Side-chain changes in a minibinder against a MerR family regulator

The target was a MerR family transcriptional regulator from Bacilli, possibly a single domain of it: MTIDEVSKKFNLTKDTLRYWERIGLLPEIQRNQSGYRDYDEHAVNWVYYIMVLRKAGMSIESLSEFVKLLREGDQTIAARKSLFIEQRDALIERRDNINKTLRYLDYKIDHFEDHMLGYENEKLAYEGKLTEEK

The starting design was an 85-residue minibinder: DDDEKEELKELADEFFDFFFEFEDRIDRKGYDDDPELEEFFSMFRKFMNLWADFEMDGDEDAIEELLAMLRKLYKKLKKLAKKIQ

The target site comprised the helical residues D15, T16, R18, Y19, W20, R22, M51, R54, K55, I60 and E61, together with the loop residues N11, L12, T13 and S59. All structures and effects described here were computed, by predicting each complex and scoring its interface, and none was measured. Each candidate was compared with the reference, the best design up to that point. The first reference was the starting design, which could not be placed on the target with confidence.

The first candidate, M48F with E55H, was a poorer predicted binder than the start. Both changes put rings on the binder's second helix, and the latter removed a negative charge. Neither design had a reliable pose, so contacts could not explain the difference.

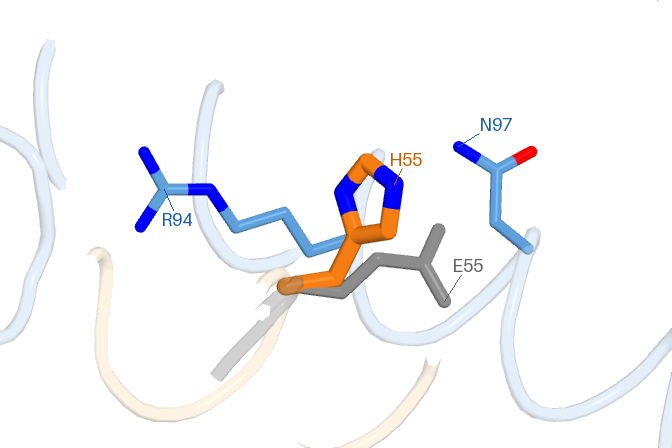
E55H near target R94 and N97, with the old binder laid onto the new pose, the old side chain in gray, the new one in orange and target residues in blue. Throughout, dashed lines are the polar contacts of just the one model drawn; only those that persist from model to model count as bonds in the text.

R45H with E55T also scored below the start. Two long, charged side chains on the second helix became shorter ones, but the binding mode remained uncertain and neither change could be singled out.

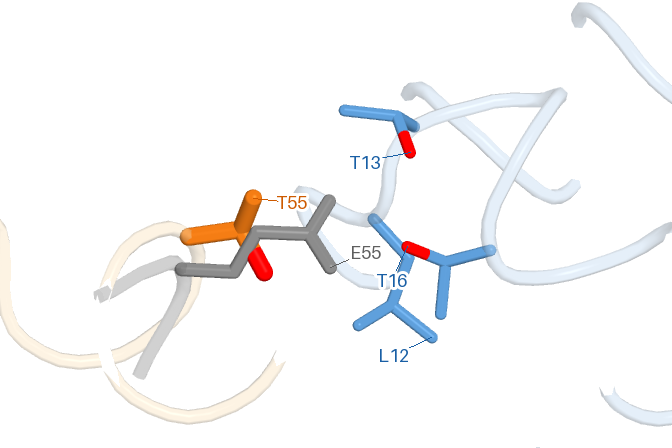
E55T with target L12, T13 and T16.

D57N left predicted affinity about level. The neutral amide, on the second helix, made no lasting contact with the target, and the start remained the reference.

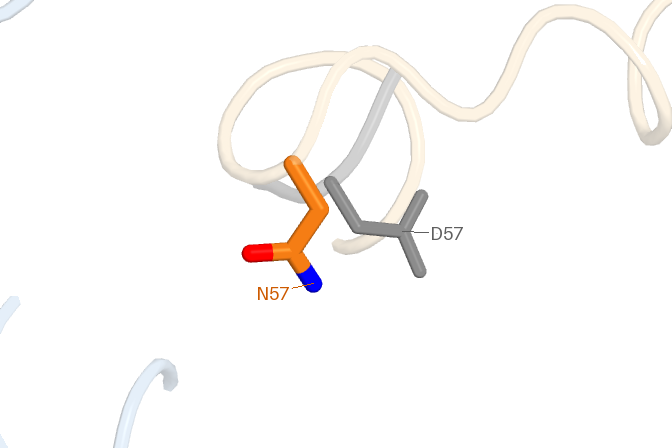
D57N, with no target residue close enough to be drawn.

E23Y with A52G gave a better predicted binder and became the reference. There was now a credible pose, in which binder Y23, on the first helix, packed against target R22, while G52, on the second, grazed target R54. An aromatic ring suits the flat guanidinium group of arginine, and glycine may have allowed the helix a closer approach. Since the changes came together, the credit could not be divided.

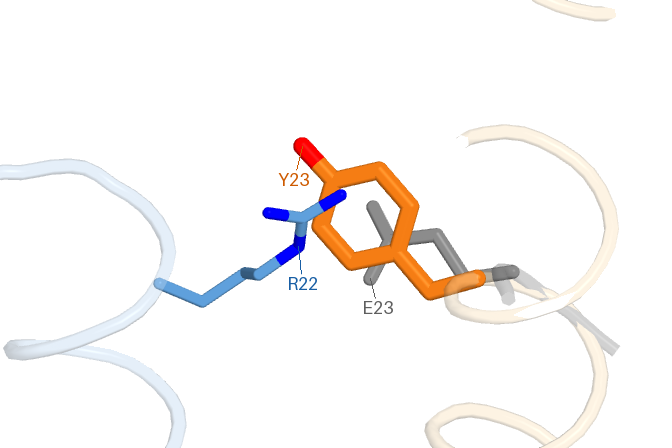
E23Y with target R22.

G52L with D53W scored far below this reference. Binder G52 had lain just against target R54, and D53 had formed a salt bridge with it. With two bulky side chains in their place, no dependable pose emerged. Crowding, the lost charge pair or both could have been responsible.

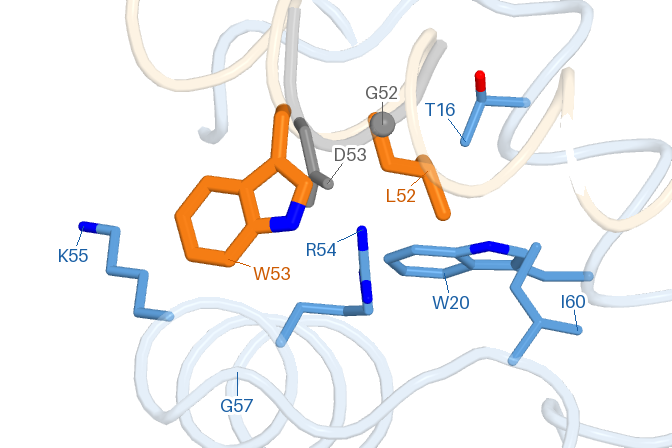
G52L and D53W with target T16, W20, R54, K55, G57 and I60.

With N49V, predicted affinity fell steeply. Binder N49, on the second helix, had hydrogen-bonded to target R54, E61 and the backbone of I60, while packing against S59 and I60. Valine has no side-chain donor or acceptor, and the loss of a confident pose suggested that this polar network anchored the binder.

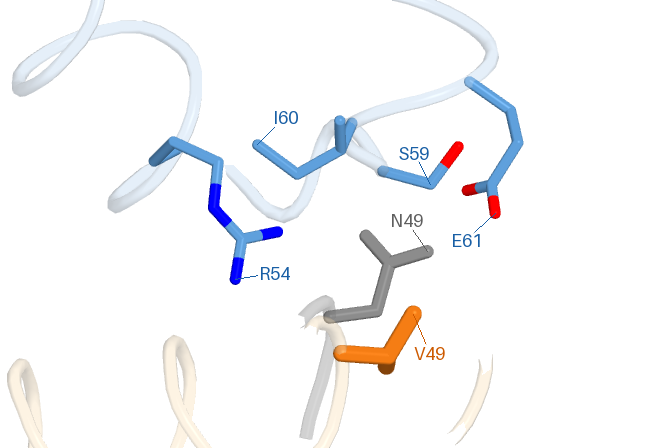
N49V with target R54, S59, I60 and E61.

F16R was computed to be highly unfavorable. The phenylalanine, on the binder's first helix, had rested against target D15. Arginine might in principle have paired with that aspartate, yet the pose became uncertain. The position probably needed a nonpolar ring more than a complementary charge.

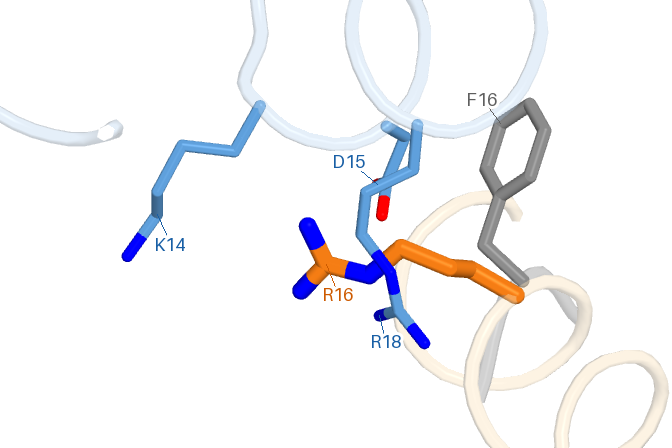
F16R with target K14, D15 and R18, the variant laid onto the earlier design's pose.

M48A made a poorer predicted binder. Alanine still touched target Y19, as methionine had, but the surrounding contacts shifted. Binder F16, F20 and E55 gained packing against target Y19, R22 and T16 respectively, while binder D27 lost its salt bridge to target R22. A methyl group may have filled the space less well than methionine's flexible chain.

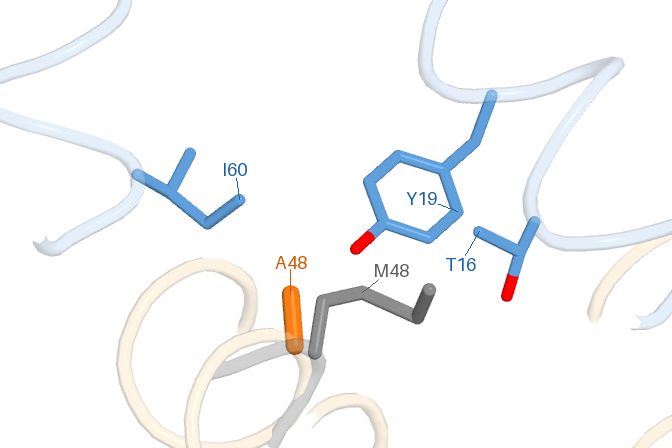
M48A with target T16, Y19 and I60.

R45M scored about level with the reference and was not kept. The arginine had only brushed target Y19, I60 and E61, whereas methionine packed against the last two. The closer packing brought no clear gain, but the positive charge appeared dispensable in this design.

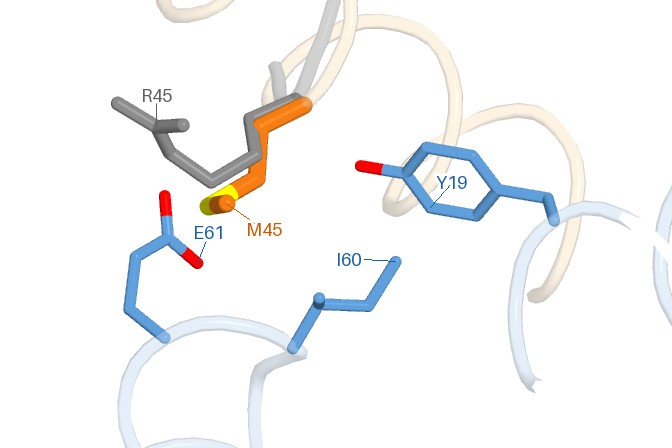
R45M with target Y19, I60 and E61.

Predicted affinity rose with F19Y, which was carried forward. The phenylalanine, on the binder's first helix, had made no steady target contact, and the tyrosine only just reached target R22. Elsewhere, binder M56 gained packing on target L12 and W20, and binder D17 came near the like-charged target D15. The salt bridges from binder D27 to target R22 and from binder D53 to target R54 were lost, as was the packing of binder E55 on target T13. The benefit may have come from a small resettling of the interface, though these mixed contacts did not establish it.

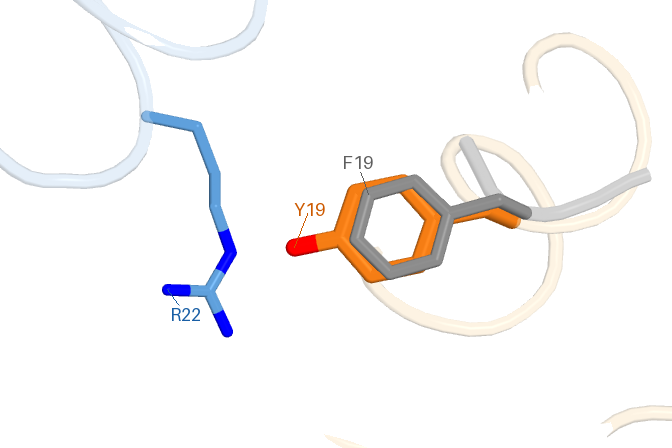
F19Y with target R22.

F16W with M48K scored far below the new reference. Binder F16 had packed on target D15, and M48 on target Y19, but the candidate had no reliable pose. Either the larger ring or a charge placed at a nonpolar contact might have disrupted the fit.

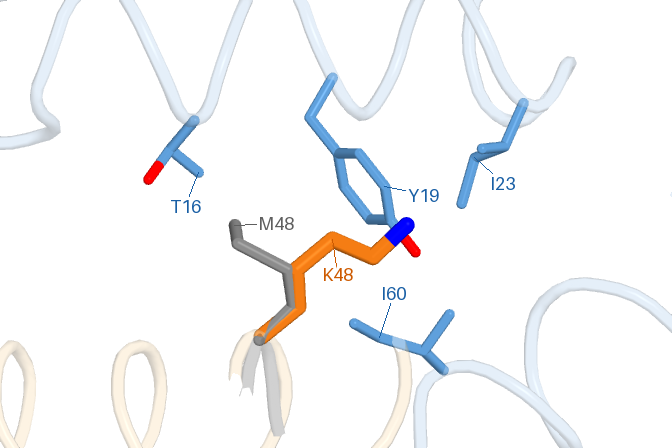
M48K with target T16, Y19, I23 and I60, the variant laid onto the earlier design's pose.

Y23W with E55L produced a much poorer predicted binder. Binder E55 had packed on target L12 and T16 and hydrogen-bonded to T16 and to both the side chain and backbone of T13. Leucine could not form those bonds, and in a different pose it lay against target W46 and Y49. Binder W23 made no steady contact, whereas the tyrosine had packed on target R22.

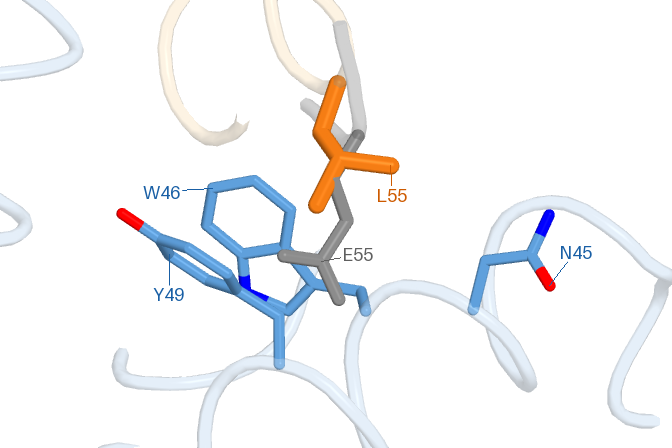
E55L with target N45, W46 and Y49, the old binder laid onto the new pose.

F16L with M48F was computed to be strongly unfavorable. The pair removed the ring that lay on target D15 and introduced one where methionine had met target Y19. Both positions stayed hydrophobic, yet the pose became uncertain, suggesting that shape mattered at one or both.

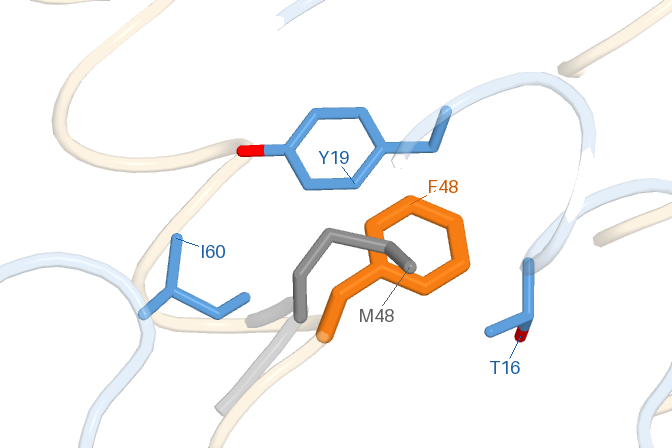
M48F with target T16, Y19 and I60, the variant laid onto the earlier design's pose.

E55M alone sent predicted affinity sharply down. The binder again adopted a different pose, with methionine against target N45, W46 and Y49. Methionine is close to glutamate in length but cannot replace its carboxylate, so the hydrogen bonds to target T13 and T16 probably helped to hold the binder at its site.

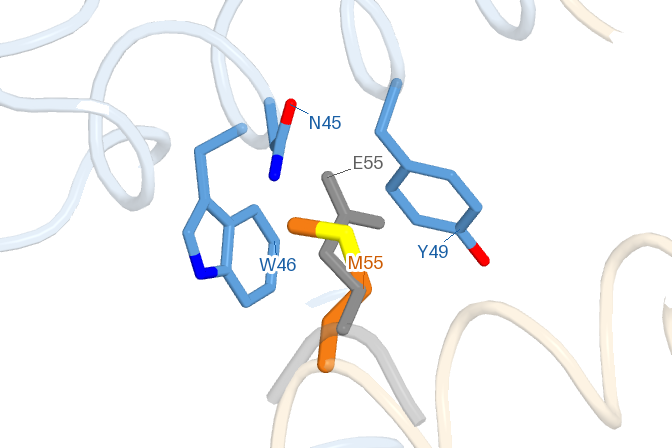
E55M with target N45, W46 and Y49, the old binder laid onto the new pose.

F41Y with M48Y scored well below the reference by a large margin, and could not be confidently placed. Binder F41, on the second helix, had made no regular target contact, while M48 had packed on target Y19. A rigid ring at 48 was a plausible cause, although an effect of the new hydroxyl at 41 on the binder's own fold could not be excluded.

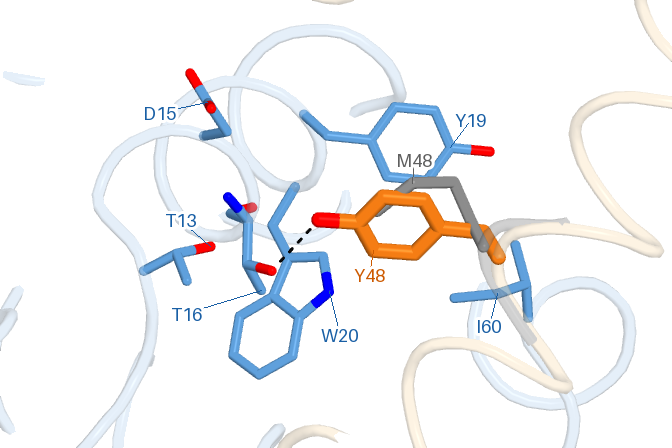
M48Y with target T13, D15, T16, Y19, W20 and I60.

Predicted affinity dropped heavily with F20V and Y23R. Binder F20 had covered target R18 and Y19, and Y23 had lain against target R22. The candidate lacked both first-helix rings and had no trustworthy pose. Valine offers less packing surface, and arginine at 23 could have repelled target R22, but their effects were not separated.

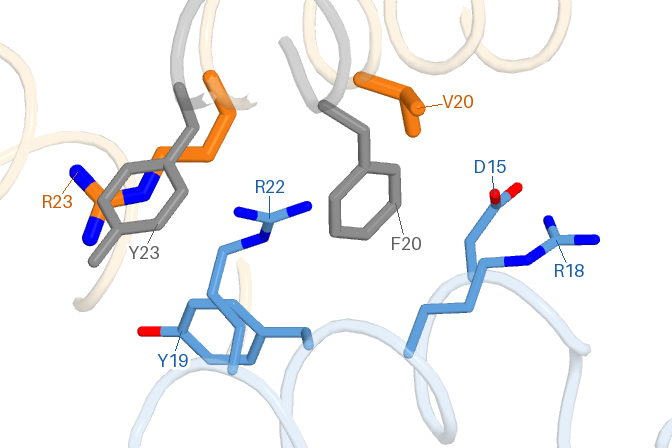
F20V and Y23R with target D15, R18, Y19 and R22.

F44V was computed to be favorable and became the reference. Valine, on the second helix, packed on target Y19 as phenylalanine had. In addition, binder Y19 now packed on target Y19, binder M48 reached target T16, and binder D27 regained its salt bridge to target R22. The smaller side chain may have let its neighbors settle more closely around the target tyrosine.

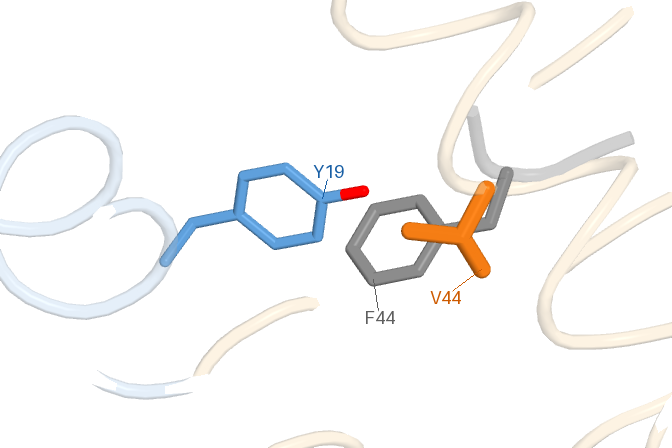
F44V with target Y19.

G52D gave a far poorer predicted binder. Glycine had made only glancing contact with target R54, and although aspartate offered an opposite charge, the pose was no longer dependable. Together with the earlier candidate bearing leucine there, this suggested little room for a side chain at 52.

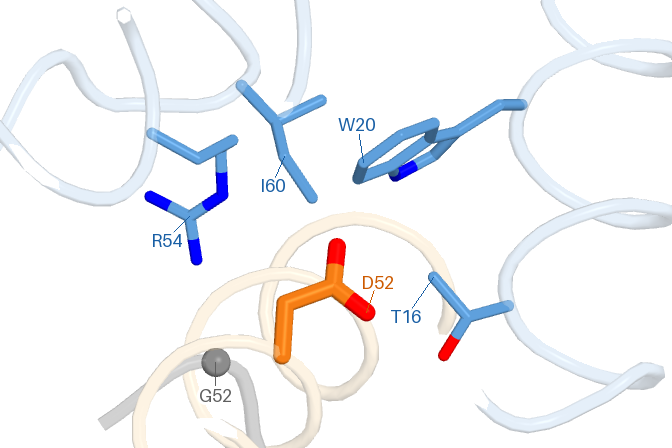
G52D with target T16, W20, R54 and I60, the variant laid onto the earlier design's pose.

D13K scored far below the reference. Binder D13, on the first helix, had sat near the like-charged target D15, which the lysine only grazed. Binder D53 recovered its salt bridge to target R54, but the bridge from binder D27 to target R22 was lost, along with the packing of binder E55 on target T16 and of binder M56 on target L12. Removing an apparent repulsion thus seemed to unsettle distant contacts, for reasons the structure did not reveal.

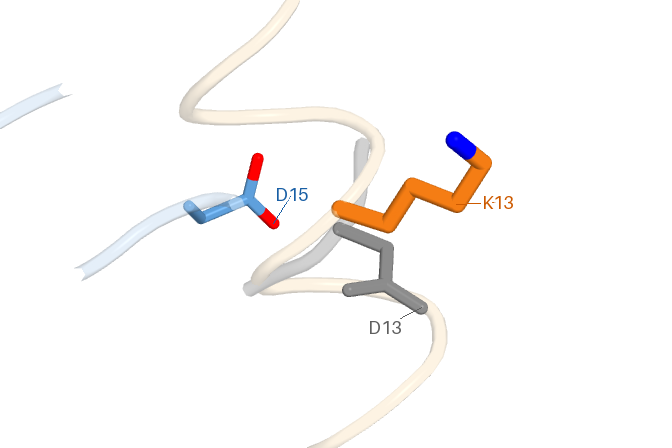
D13K with target D15.

The best design carried F19Y, E23Y, F44V and A52G. It was a far better predicted binder than the start and had a confidently modelled interface: DDDEKEELKELADEFFDFYFEFYDRIDRKGYDDDPELEEFFSMVRKFMNLWGDFEMDGDEDAIEELLAMLRKLYKKLKKLAKKIQ

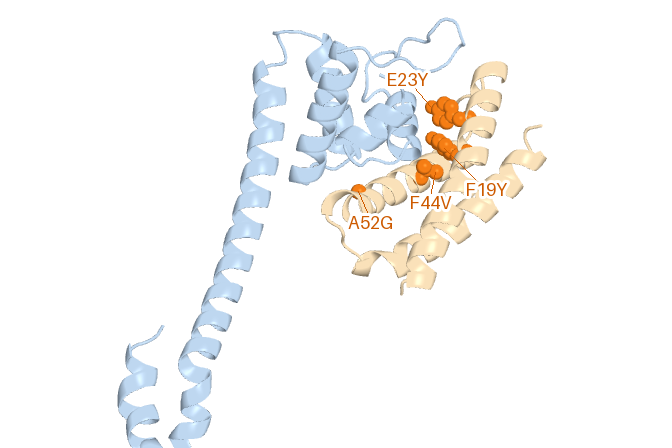
The final complex, with the target in pale blue, the binder in pale orange and the side chains that differ from the start as orange spheres.

On the binder's second helix, the predictions favored two polar anchors: N49, hydrogen-bonded to target R54, I60 and E61, and E55, hydrogen-bonded to target T13 and T16, with binder W51 also bonding to T16. Around target Y19 they favored moderate nonpolar side chains, valine at 44 and methionine at 48. Glycine was preferred at 52, while binder M56 packed against target L12, W20, R54 and K55. Binder R45 ended in a salt bridge with target E61, though methionine had earlier served about equally well.

On the first helix, the predictions favored aromatic rings: F16 against target D15, tyrosine at 19 against target Y19, F20 against target R18 and Y19, and Y23 against target R22, which also formed salt bridges with binder D24 and D27. They disfavored hydrophobic replacements for either anchor, alanine at 48, and charges that looked complementary in isolation, namely lysine at 13, arginine at 16 and aspartate at 52. Rings or lysine at 48 also fared poorly, although they were only tried alongside other changes.